User: The target is the thiosulfate sulfurtransferase GlpE from Proteus mirabilis: MDSFQFLSVEQAYQFWVSQSAILVDVRDPQSYRLGHATGAFHLTNDTLNQFLQDADFDVPVMVMCYHGHSSQGAAQYLVNMGFETVYSINGGFEAWLREFPQAITSLQ

The starting nanobody is: EVQLVESGGGLVQPGGSLRLSCAASGFTFDDDDYIGWVRRAPGKGEELVARIYPGNGITSYADSVKGRFTISADISKNTAYLQMNSLRVEDTAVYYCAKRSPGSGGWRSSGAYWGQGTLVTVSS

A model of the two together, with the target as the first chain:
């Protein structure tokens, strides 16, 4: 069985800068709207089908939640759906906000 | 419909400068969408040399062009620019303006849009 990999927030930022991986945010809608990593796709039950239809399963996916715990389950789900490389981001959005506050978007 | 039109390419000597423009239409600058400049040199693959998120002004550059190229956007003109300074022979390529939305699977996915390209030739 394939498994997801762990990723530091610093490594996630480097992939984000180079656009070498897709960043998804699995937090609730209110949290996403209040602030999310710029360019992050909001992956929800409502957006999952579109995400899978548009996917290139060879492109790495980085999964972000609040603190890096619930993203592990979501990352494993994407591995099971056929994505070749999936990361769970350690420290989640909390770490991203702390380290890269300039790379945040709000949808107020 | 999304439309991207590049201009500003041409022949320049090594050490020279060019400014490329990308006039965009058919979309509003979304805070999470970006405009990128991708180049294709003869016999080589695609390289994302610069990108900008126009909504918040965040930019990034490939190591090969860092310090020499500057991407910018003028939201009022719906136009992105690539200022290329200190040009080298290896910068010779067709330069494409491209737009990507979150969640698209790559530059070839249905969520990525390309312009026609503009040729930059750096030669003495």
């Amino acid at each position: 069985m394939d498994s997801f990999q762990f990723l530091s927030v610093e490594q996630a930022y480097q992939f984000w800068v180079s656009q070498s991986a897709i960043l998804v945010d699995v937090r609730d809608p209110q949290s996403y709207r209040l602030g999310h990593a710029t360019g992050a796709f909001h992956l929800t039950n409502d957006t999952l089908n579109q995400f899978l239809q548009d996917a290139d399963f060879d492109v790495p996916v980085m999964v972000m939640c609040y603190h890096g715990h619930s993203s592990q389950g979501a990352a494993q789900y994407l591995v099971n759906m056929g994505f070749e490389t999936v990361y769970s981001i350690n420290g989640g959005f909390e770490a991203w906000l702390r380290e890269f506050p300039q790379a945040i978007t709000s949808l107020q | 419909e999304v439309q991207l039109v590049e201009s500003g390419g041409g022949l320049v000597q090594p050490g020279g400068s060019l400014r490329l423009s990308c006039a965009a239409s058919g979309f509003t600058f979304d805070d999470d969408d970006y405009i990128g400049w991708v180049r294709r040199a003869p016999g080589k693959g695609e390289e994302l040399v610069a990108r900008i998120y126009p909504g918040n002004g965040i930019t990034s550059y490939a190591d090969s062009v860092k310090g020499r190229f500057t991407i910018s956007a003028d939201i009022s003109k719906n136009t992105a620019y690539l200022q290329m300074n200190s040009l080298r022979v290896e910068d010779t390529a067709v330069y494409y303006c491209a737009k990507r939305s979150p969640g698209s699977g790559g530059w070839r996915s249905s969520g990525a849009y390309w312009g026609q390209g503009t040729l930059v030739t750096v030669s003495s």

How does it sit?

Reply: Every structure and outcome here is a computed view of the interface, not a laboratory measurement. Numbering runs sequentially along each chain. The binder's CDR2 covers target Trp16, Val17, Gln19 and Thr38. CDR1 reaches target Gln19, His36, Gly39 and Thr105, while CDR3 rests against Gly39 and Phe41.

User: Binder Tyr53 lies against target Trp16, Thr38 and Gly39 and hydrogen-bonds to Gln19. Binder Arg100 and Ser110 graze the target. Does mutating Tyr53 to Phe, Arg100 to Ala and Ser110 to Arg cost any binding?

Reply: No, it gains predicted binding and becomes the reference, the design later mutations build on. Phe53 keeps the packing without the hydroxyl's bond, and neither Ala100 nor Arg110 makes lasting contact. The contacts don't explain the gain.

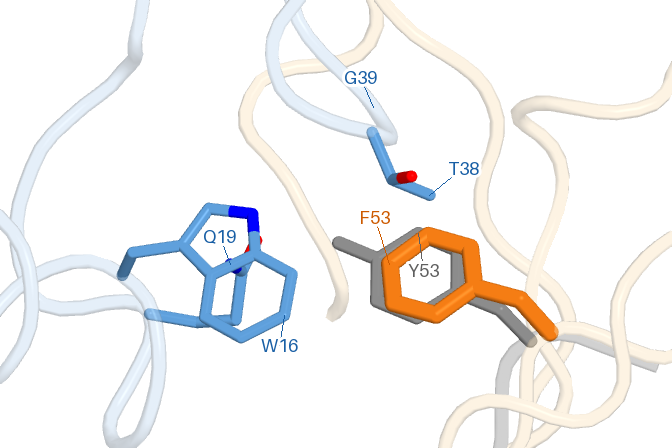
Tyr53 to Phe, old side chain gray and new orange, with target Trp16, Gln19, Thr38 and Gly39 in blue. Each close-up shows one of several predicted models, with close polar atoms joined by dashes; the description keeps to bonds found in a majority of the models.

User: Binder Tyr34 hydrogen-bonds to target Gln19, Phe53 packs as described, and Ala112 has no stable contact. Are Tyr34 to Phe, Phe53 to Tyr and Ala112 to Asp tolerated?

Reply: No, predicted affinity drops. Phe34 only leans on target Gln19, while Tyr53 bonds to it but leaves Gly39. The two hydroxyl sites may not be interchangeable, though Asp112 could also matter.

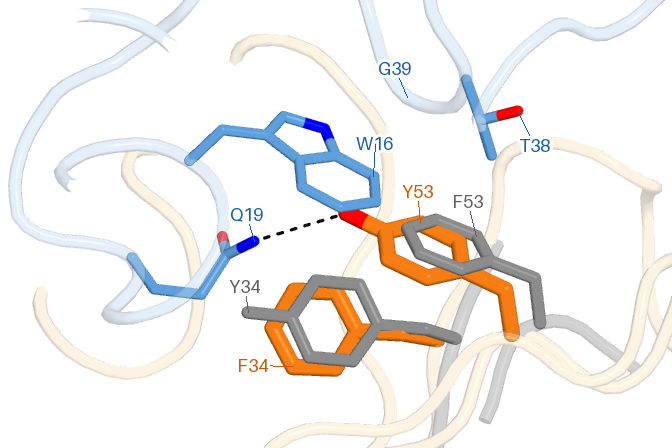
Phe53 to Tyr and Tyr34 to Phe, with target Trp16, Gln19 and Gly39.

User: Binder Asp32 hydrogen-bonds to target His36, Gly39 and Thr105, Tyr34 to target Gln19, and Asn56 to target Thr38 and Thr105. Verdict on Asp32 to Gln, Tyr34 to Leu and Asn56 to Leu?

Reply: Strongly detrimental in the prediction. The binder can't be placed reliably, perhaps because leucine side chains cannot hydrogen-bond and glutamine changes both reach and charge.

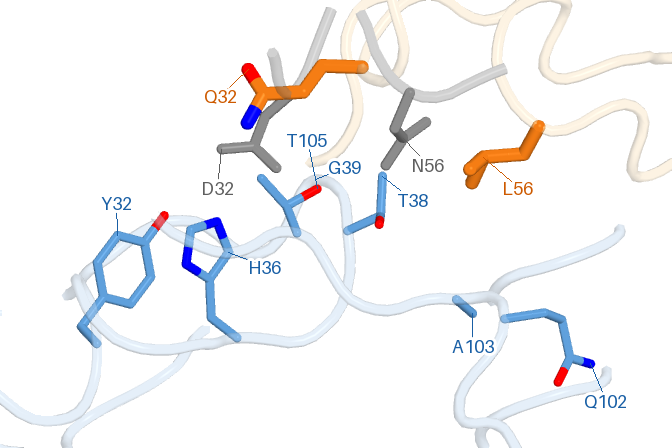
Asp32 to Gln and Asn56 to Leu, with target His36, Thr38, Gly39 and Thr105.

User: Binder Pro102 touches target Gly39 and Phe41, and Tyr34 still bonds to target Gln19. After Tyr34 to Asn and Pro102 to Tyr, how well does it bind?

Reply: Probably better, as modelled, and this mutant becomes the reference. Asn34 keeps the bond. Tyr102 nestles against target Ile22, Phe41 and Phe51 and bonds to Phe51's backbone, while binder Arg110 now engages target Asp54. The ring likely covers a hydrophobic patch that proline cannot span.

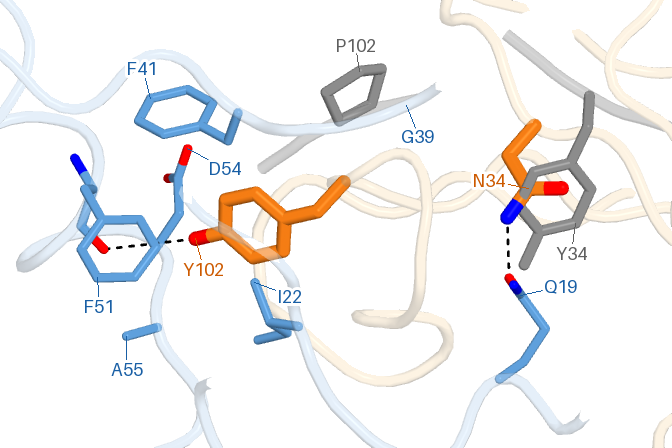
Pro102 to Tyr and Tyr34 to Asn, with target Gln19, Ile22, Phe41 and Phe51.

User: Binder Ile58 sits against target Trp16 and Ala103. Does Ile58 to Thr cost us anything?

Reply: Yes, predicted binding weakens. Thr58 keeps Trp16 but loses Ala103, suggesting this spot prefers a larger, nonpolar side chain.

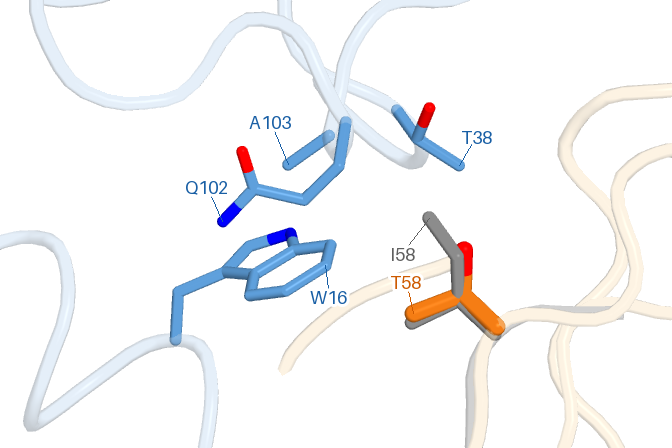
Ile58 to Thr, with target Trp16 and Ala103.

User: Binder Asn34 bonds to target Gln19, Tyr102 covers the hydrophobic patch, and Pro54 has no regular partner. Are Asn34 to Tyr, Pro54 to Leu and Tyr102 to Gly tolerated?

Reply: No, computed affinity falls sharply. The binder shifts, with Gly102 just brushing target Gly39 and Phe41. Tyr34 keeps the bond and adds target Gly39, while Leu54 stays unengaged. Uncovering the patch plausibly contributes.

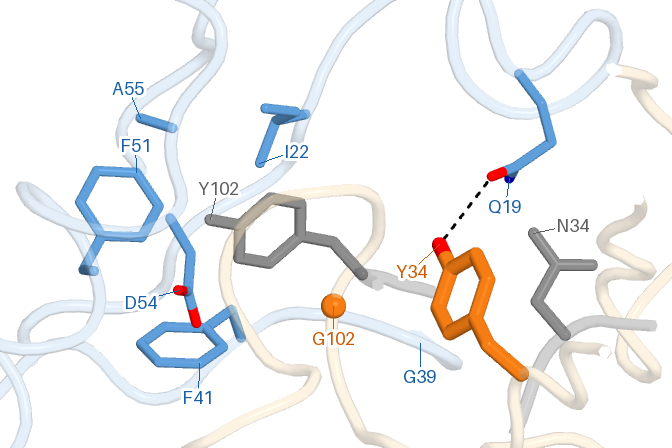
Tyr102 to Gly and Asn34 to Tyr, with target Gln19, Ile22, Phe41 and Phe51.

User: Binder Phe53 spans target Trp16, Thr38 and Gly39. Verdict on Phe53 to Ile?

Reply: Predicted to be highly detrimental. Ile53 misses Gly39, binder Asp32 loses its bond to target Thr105, and Arg110 stops packing against target Asp54. A flat ring probably fits here better than a branched chain.

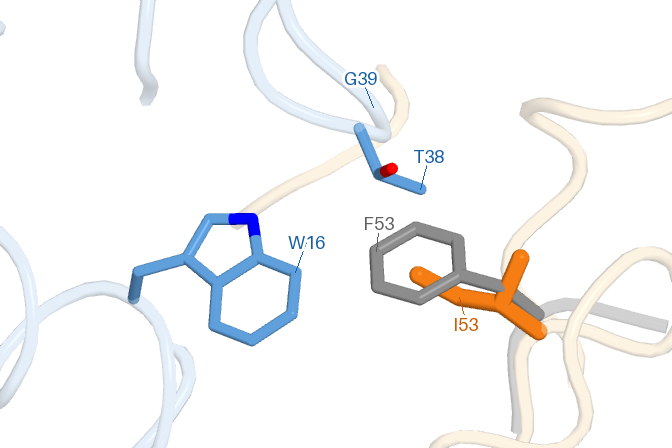
Phe53 to Ile, with target Trp16, Thr38 and Gly39.

User: Binder Tyr102 contacts target Ile22, Phe41 and Phe51. After Tyr102 to Pro alone, how well does it bind?

Reply: Probably less well, by the prediction. Pro102 returns to target Gly39 and Phe41, giving up Ile22 and Phe51. Since binder Asn34 stays, this mutant shows that the tyrosine itself helps.

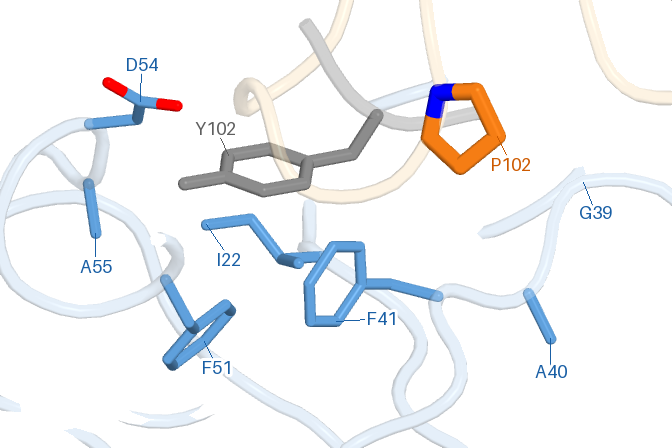
Tyr102 to Pro, with target Ile22, Gly39, Phe41 and Phe51.

User: Binder Phe53 and Tyr102 hold those same patches, and Arg110 touches target Asp54, bonding backbone to backbone. Do Phe53 to Tyr, Tyr102 to Pro and Arg110 to Ser cost anything?

Reply: Yes, modelled binding declines. Tyr53 hydrogen-bonds to target Trp16 and Gln19, and Ser110 to target Gln53 and Asp54, but Pro102 touches only target Phe41. Added polar bonds apparently don't make up for lost packing.

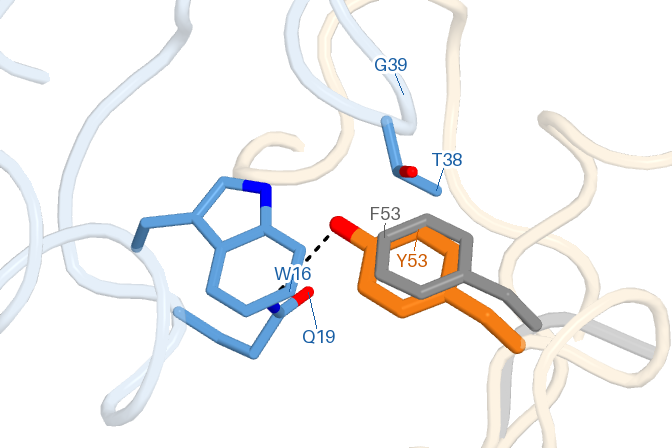
Phe53 to Tyr, with target Trp16, Gln19, Thr38 and Gly39.

User: Binder Arg51 bonds to target Trp16's backbone and leans on Gln19. Is Arg51 to Trp tolerated?

Reply: Yes, and predicted affinity even improves, making this the reference. Trp51 lies across target Trp16, Val17 and Gln19 and bonds to Val17's backbone. Its broad ring seems to outweigh the loss of binder Ser60's contacts with target Val17 and of Asp32's bond to target Thr105.

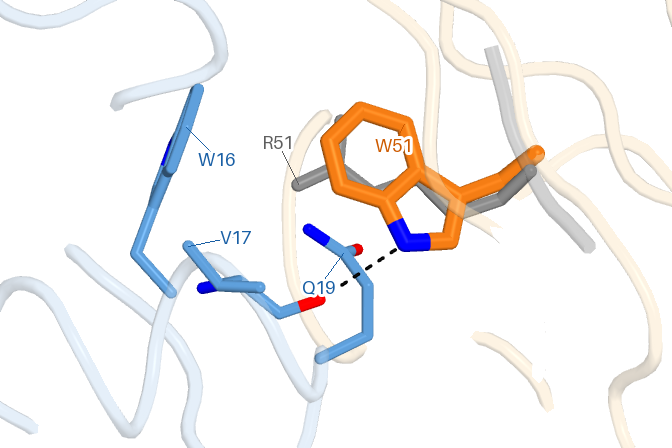
Arg51 to Trp, with target Trp16, Val17 and Gln19.

User: Binder Tyr102 fills its patch, Arg110 holds target Asp54, and Gly111 skims that aspartate. Verdict on Tyr102 to Pro, Arg110 to Asp and Gly111 to Phe?

Reply: Severely detrimental, as computed. No dependable placement emerges. Besides the lost ring, repulsion between binder Asp110 and target Asp54 is a possible cause.

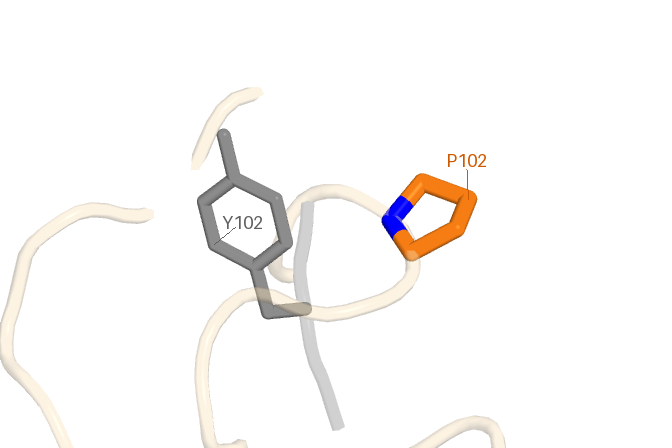
Tyr102 to Pro, with the old binder laid onto the new pose and no target residue near enough to draw.

User: Binder Ser104 bonds to target Leu23's backbone, with Tyr102 and Gly111 placed as before. After Tyr102 to Leu, Ser104 to Gln and Gly111 to Trp, how well does it bind?

Reply: It is expected to bind less well. The binder repositions. Leu102 covers the patch without the bond to target Phe51, Gln104 bonds to the backbone of target Gln53 through Ala55, and Trp111 meets target Gln19. Binder Gly105 and Arg110 lose their earlier backbone bonds, so the rearranged loop may fit less well.

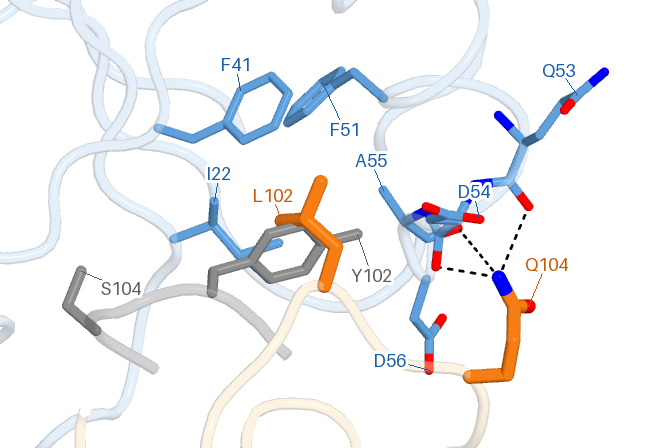
Tyr102 to Leu and Ser104 to Gln, with the old binder laid onto the new pose beside target Ile22, Phe41, Phe51 and Asp54.

User: Binder Asp31 rests on target Thr105 and Leu107. Does Asp31 to Asn cost anything?

Reply: No cost; predicted binding holds about level, and the reference keeps Asp31. Asn31 touches the same residues, so the charge seems unimportant.

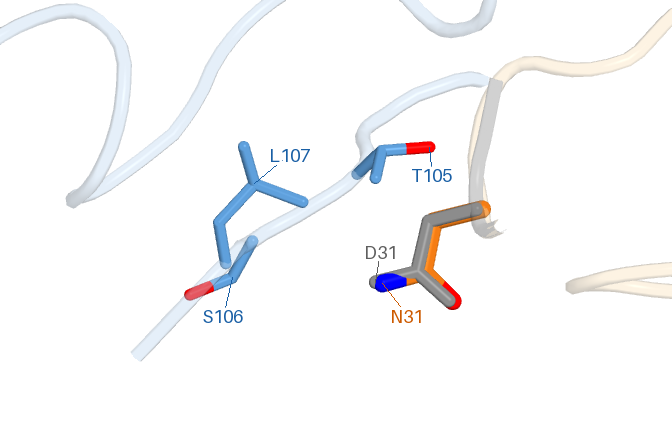
Asp31 to Asn, with target Thr105, Ser106 and Leu107.

User: Binder Asn34 bonds to target Gln19, while Trp51 and Phe53 both press on target Trp16 and nearby residues. Are Asn34 to Phe, Trp51 to Arg and Phe53 to Tyr tolerated?

Reply: No, much predicted affinity is lost. Phe34 touches Gln19 without bonding. Arg51 and Tyr53 form hydrogen bonds, but neither packs against Trp16, and binder Tyr102 slips off target Ile22 and Phe41. Weakening both hydrophobic patches likely explains the drop.

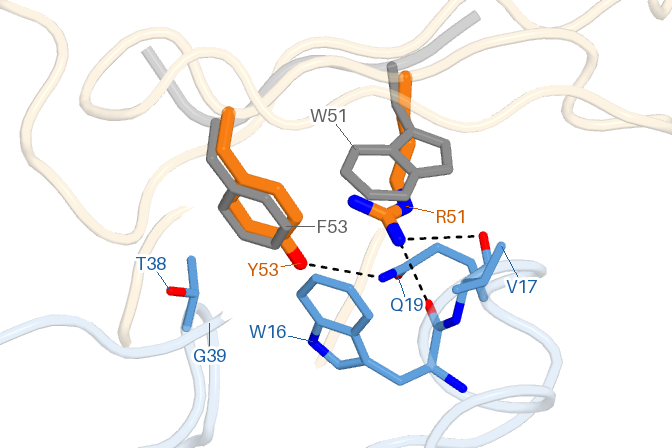
Phe53 to Tyr and Trp51 to Arg, with target Trp16, Val17 and Gln19.

User: Which design comes out best?

Reply: The reference carrying Asn34, Trp51, Phe53, Ala100, Tyr102 and Arg110. It is predicted to bind far better than the start, with moderate confidence in its interface.

Its sequence is: EVQLVESGGGLVQPGGSLRLSCAASGFTFDDDDNIGWVRRAPGKGEELVAWIFPGNGITSYADSVKGRFTISADISKNTAYLQMNSLRVEDTAVYYCAKASYGSGGWRSRGAYWGQGTLVTVSS

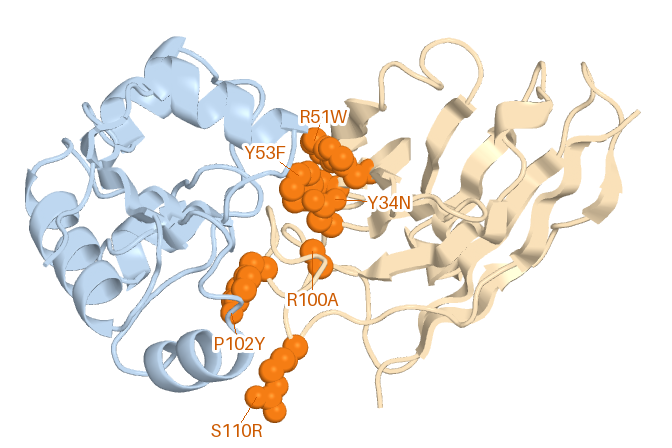
The final complex, target pale blue and binder pale orange, with side chains that differ from the start as orange spheres.

User: What does this target want from a binder?

Reply: The predictions favor aromatic rings on two patches: binder Trp51 and Phe53, backed by nonpolar Ile58, around target Trp16, and binder Tyr102 on target Ile22, Phe41 and Phe51. Single mutations support all four.

They also appear to favor hydrogen-bonding side chains at binder positions 32, 34 and 56, facing target His36, Gln19 and Thr38 respectively. That evidence comes only from combined mutations, as do the cautions against Tyr53 and Asp110 in the binder. Above all, the predictions argue against shrinking the rings or trading hydrophobic packing for extra hydrogen bonds.